The target is a HicB-like antitoxin of toxin-antitoxin system domain-containing protein from Lactobacillales, possibly a single domain of it.

Target sequence: MNPITKIWRRKMKKRLVVYPAIFDDSENKKGVYSVEFPDVPDALTYGNSLAEALDRAPEALGLSLYELENLPDPSDINDIRKKNPQAIVNLVSVDLEKIRLTVKVPYVRKNTTLPADIAQQAEERNINFSETLLEGLKQKLKP

Starting nanobody (both chains numbered sequentially): DVQLVESGGGLVQPGGSLRLSCAASESIAGIKHLAWYRQGPGEQRELVAVINILLSTQYADSVKGRFTISRDNAKNMVYLLMSNLRPEDTAVYYCNRGIFGPWGQGTQVTVSS

All structures and binding outcomes here come from prediction, and none has been measured.

The first candidate puts p.Asn52Arg, p.Tyr59Asn and p.Phe100Tyr into the nanobody, and the predicted effect is strongly negative. Originally, Asn52 in CDR2 rests against target Leu63, the Tyr59 backbone hydrogen-bonds to target Asn48, and Phe100 in CDR3 lies on target Pro41. Afterwards the nanobody cannot be placed reliably. A long, charged arginine may suit the leucine poorly, though any of the three could be responsible.

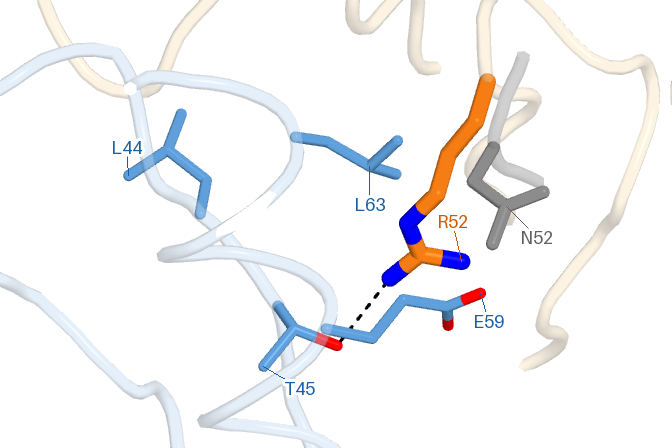
p.Asn52Arg beside target Leu44, Thr45, Glu59 and Leu63, with the old side chain gray, the new one orange and the target blue. Here and below, any dashes link polar atoms that lie close in one sampled model; a bond that most other predictions lack is treated as absent in the text.

With p.Leu54Val and p.Gly98Trp, the modelled interaction gets much weaker. Leu54 in CDR2 sits against target Leu63 and Val103, while Gly98 in CDR3 only grazes target Pro41 and Leu44. No dependable arrangement emerges for the variant. Valine may fall short of its hydrophobic partners, or tryptophan may not fit where there was no side chain.

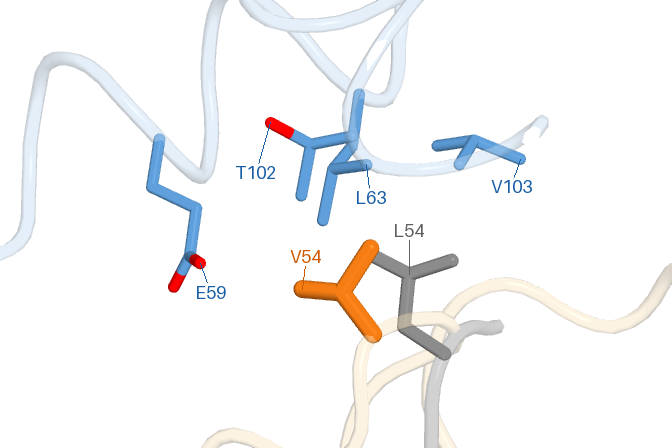
p.Leu54Val among target Glu59, Leu63, Thr102 and Val103.

Combining p.Lys32Met, p.Ala35Leu and p.Phe100Lys has a negative predicted effect. Lys32 in CDR1 lies along target Leu63 and Ser64 and forms a salt bridge with target Glu67, which neutral methionine cannot do. The other substitutions add bulk near target Leu44 and a charge near target Pro41. The resulting complex is too uncertain to separate their effects.

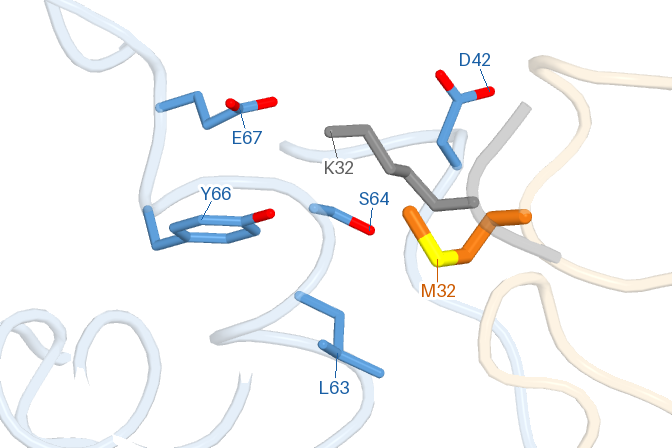
p.Lys32Met with target Asp42, Leu63, Ser64, Tyr66 and Glu67.

Next come p.Asn52Arg, p.Gln58Phe and p.Tyr59Gly, all in CDR2, and the modelled interaction weakens sharply. Gln58 hydrogen-bonds to target Thr45 and the backbone of target Tyr46, and leans on target Arg56. Phenylalanine has no amide for such bonds, and glycine could loosen the adjoining backbone. With no trustworthy placement, these remain guesses.

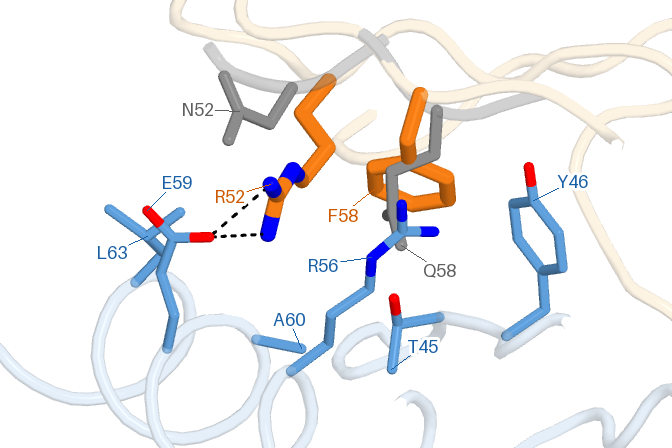
p.Gln58Phe and p.Asn52Arg near target Thr45, Tyr46, Arg56, Glu59, Ala60 and Leu63.

On its own, p.Lys32Tyr has a large negative predicted effect. The model no longer settles on a binding mode. Tyrosine swaps a flexible, positive side chain for a rigid, neutral ring, so the lost salt bridge to target Glu67 is a likely cause.

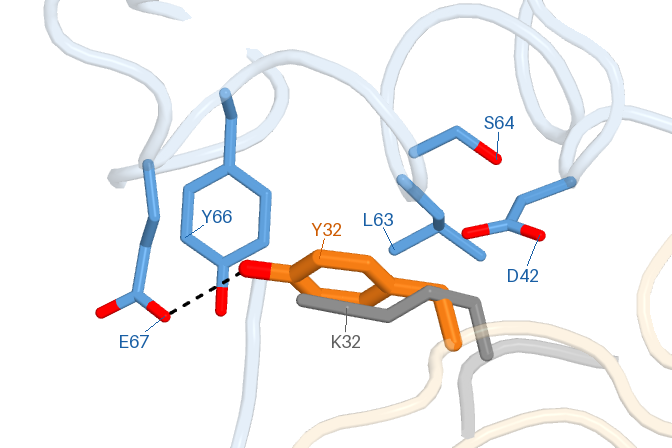
p.Lys32Tyr with target Asp42, Leu63, Ser64, Tyr66 and Glu67.

Pairing p.Leu54Tyr with p.Tyr59Arg makes the modelled interaction far weaker. Tyrosine may be too large or polar for leucine's place between target Leu63 and Val103. Nanobody position 59 reaches target Asn48 through its backbone, which arginine retains, so that contact explains little. The variant's own contacts cannot be read with confidence.

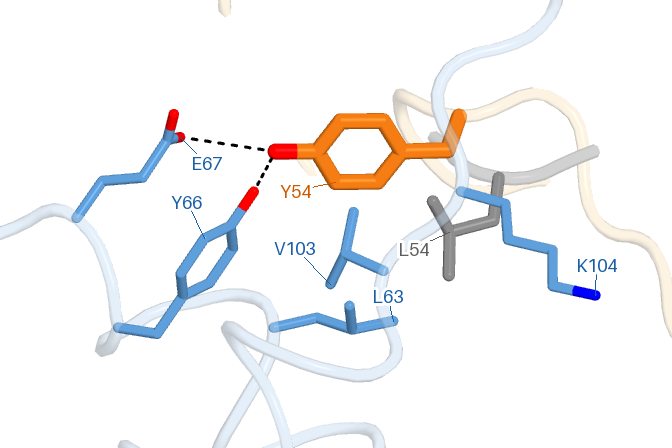
p.Leu54Tyr near target Leu63, Tyr66, Glu67, Val103 and Lys104.

For p.Asn52Val, p.Gln58Tyr and p.Ile99Arg together, the predicted effect is negative. Ile99 in CDR3 nestles against target Glu36 and Pro41, sharing a backbone hydrogen bond with the proline. Arginine could in principle pair with the glutamate, but no convincing complex forms. Both CDR2 amides also disappear, so the cause is open.

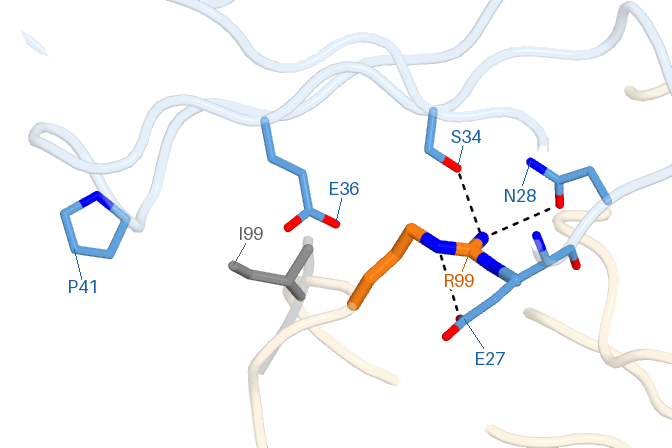
p.Ile99Arg near target Glu27, Asn28, Ser34, Glu36 and Pro41.

The single substitution p.Ala35Gly leaves the modelled interaction essentially unchanged. Either residue at this CDR1 position only brushes target Leu44, suggesting the methyl group contributes little. Nearby, nanobody His33 trades its hydrogen bond to the target Asp42 backbone for bonds to the backbones of target Leu44 and Ala60. The starting nanobody remains the best design so far.

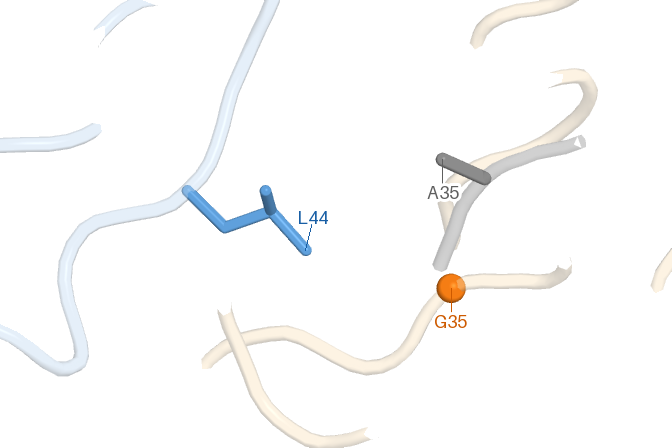
p.Ala35Gly next to target Leu44.

With p.His33Phe and p.Leu54Ile, the modelled interaction gets stronger. Position 33 in CDR1 gives up its bond to the target Asp42 backbone, keeps target Leu44 and Ala60, and adds target Leu63, a nonpolar patch that plausibly suits phenylalanine. Ile54 contacts target Thr102 and Val103, leaving Leu63.

The nanobody also shifts: its Asn52 now hydrogen-bonds to target Glu59, and its Ser56 and Thr57 backbone to target Arg56, while framework contacts from Gln44 and Ala60 lapse. Neither substitution can be credited alone, and both carry forward.

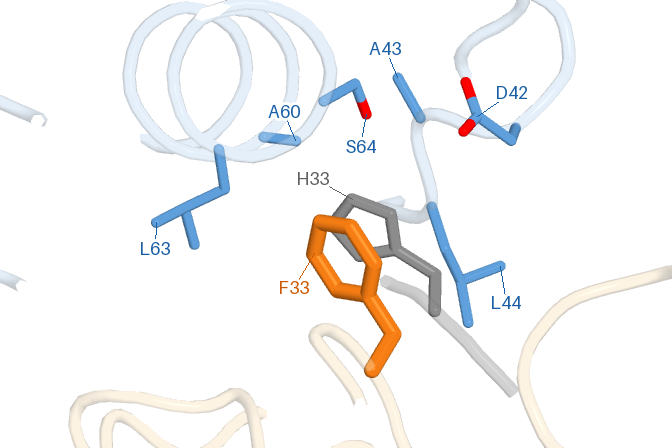
p.His33Phe among target Asp42, Ala43, Leu44, Ala60, Leu63 and Ser64.

Adding p.Leu55Gly to the best design so far has a negative predicted effect. Neither residue at this CDR2 position touches the target consistently, so contacts do not explain it. Glycine may make the loop too flexible.

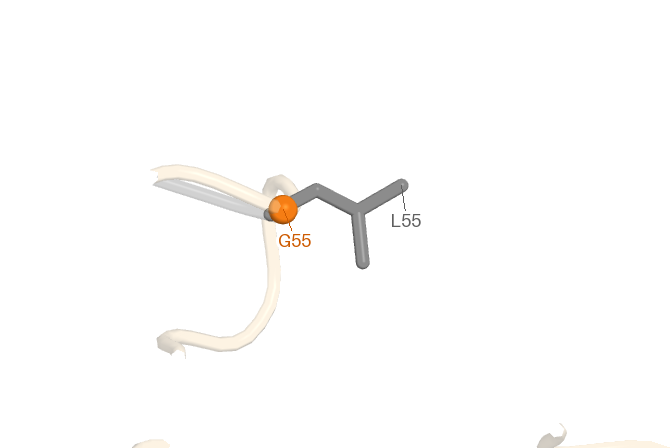
p.Leu55Gly, with no target residue close enough to draw.

When p.Phe33Tyr joins p.Gln58Met, the modelled interaction gets weaker. Tyr33 keeps target Ala60 but loses target Leu44 and Leu63, perhaps because its hydroxyl is awkward in that patch. Met58 lies against target Tyr46, Gly47 and Arg56 without glutamine's hydrogen bonds. The nanobody moves, gaining bonds to target Tyr46 from Tyr37 and the Ile99 backbone, but losing Val50's contact with target Leu44 and Ser56's bond to target Arg56.

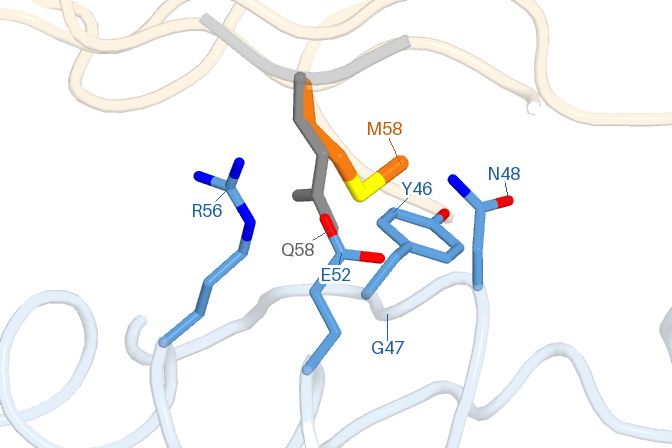
p.Gln58Met near target Tyr46, Gly47, Asn48, Glu52 and Arg56.

The predicted effect of p.Ala35Val with p.Ser56Tyr is strongly negative. Ser56 in CDR2 hydrogen-bonds to target Arg56, and Ala35 sits at the edge of target Leu44. Both replacements are larger, so crowding is plausible, but the variant's position is too uncertain to check.

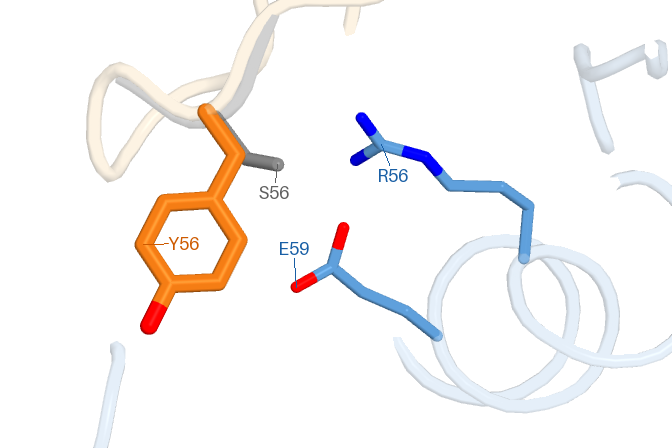
p.Ser56Tyr beside target Arg56 and Glu59.

Alone, p.Phe100Ile has a positive predicted effect. Phe100 has been resting on target Asp42, whereas Ile100 makes no lasting target contact, and nanobody Phe33 gains target Ala43. Removing the ring may let CDR1 settle better, though the contacts give only a thin explanation. Ile100 joins the best design so far.

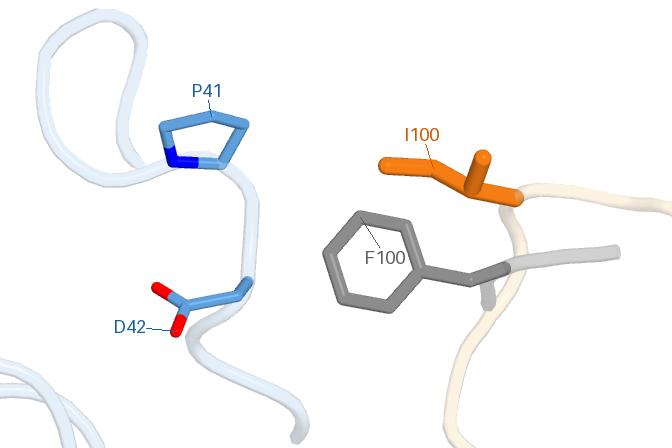
p.Phe100Ile near target Pro41 and Asp42.

With p.Ser27Gly, p.Ser56Asn and p.Gly101Tyr, the modelled interaction becomes much stronger. Position 27 in CDR1 has no consistent target contact before or after, and Tyr101 in CDR3 just grazes target Asp42. Ser56 had been hydrogen-bonding to target Arg56 and Glu59; Asn56 keeps only Glu59, and the Thr57 backbone also releases Arg56.

Meanwhile the nanobody's Ile54 backbone bonds to target Lys138, Leu55 meets target Leu134, and Ile100 reaches target Pro41. This wider footprint may explain the gain, but no single substitution is isolated. All three are kept.

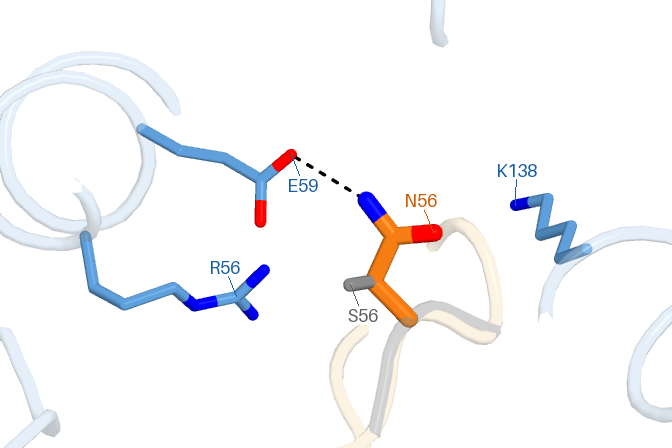
p.Ser56Asn with target Arg56, Glu59 and Lys138.

Introduced alone, p.Lys32Met makes the modelled interaction much weaker. Lys32 here lies against target Tyr66 and still pairs with target Glu67; with methionine, no reliable complex is found. Methionine is similarly long and flexible, so this result, like the tyrosine one, points to the missing charge.

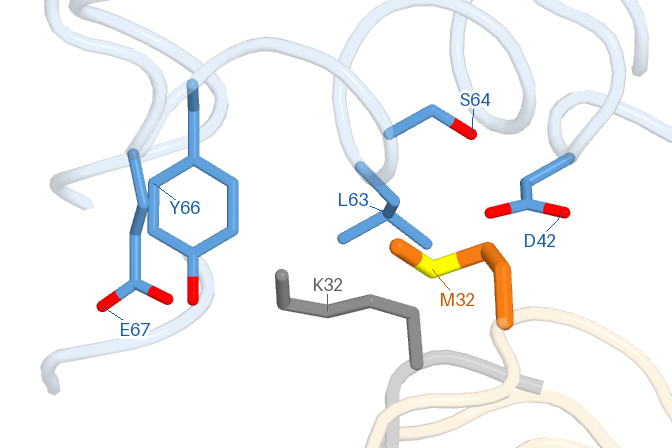
p.Lys32Met with target Asp42, Leu63, Ser64, Tyr66 and Glu67.

The overall best design carries p.Ser27Gly, p.His33Phe, p.Leu54Ile, p.Ser56Asn, p.Phe100Ile and p.Gly101Tyr. Its interface is confidently modelled, and its predicted binding is far better than at the start.

Final nanobody: DVQLVESGGGLVQPGGSLRLSCAASEGIAGIKFLAWYRQGPGEQRELVAVINIILNTQYADSVKGRFTISRDNAKNMVYLLMSNLRPEDTAVYYCNRGIIYPWGQGTQVTVSS

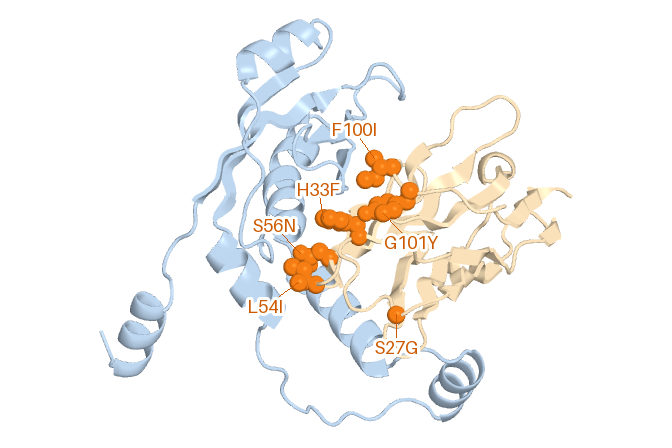
The whole final complex, with the target pale blue, the nanobody pale orange and the substituted side chains as orange spheres.

For this target, the predictions most clearly favor a positive side chain at nanobody position 32, facing target Glu67. They also favor phenylalanine at 33 on target Ala43, Leu44, Ala60 and Leu63, and aliphatic residues at 54 and 55 against target Thr102, Val103 and Leu134. Amides supply the hydrogen bonds: Asn52 and Asn56 to target Glu59, and Gln58 to target Thr45 and Tyr46, with the nanobody's residues 59 to 61 continuing along target Tyr46 and Asn48. At 100, near target Pro41 and Asp42, isoleucine is preferred to phenylalanine.

The predictions argue against neutral residues at 32 and glycine at 55. Extra bulk at 35 or 98, tyrosine at 33, 54 or 56, and replacing the amides at 52 or 58 also look unfavorable, though these were tested only in combinations.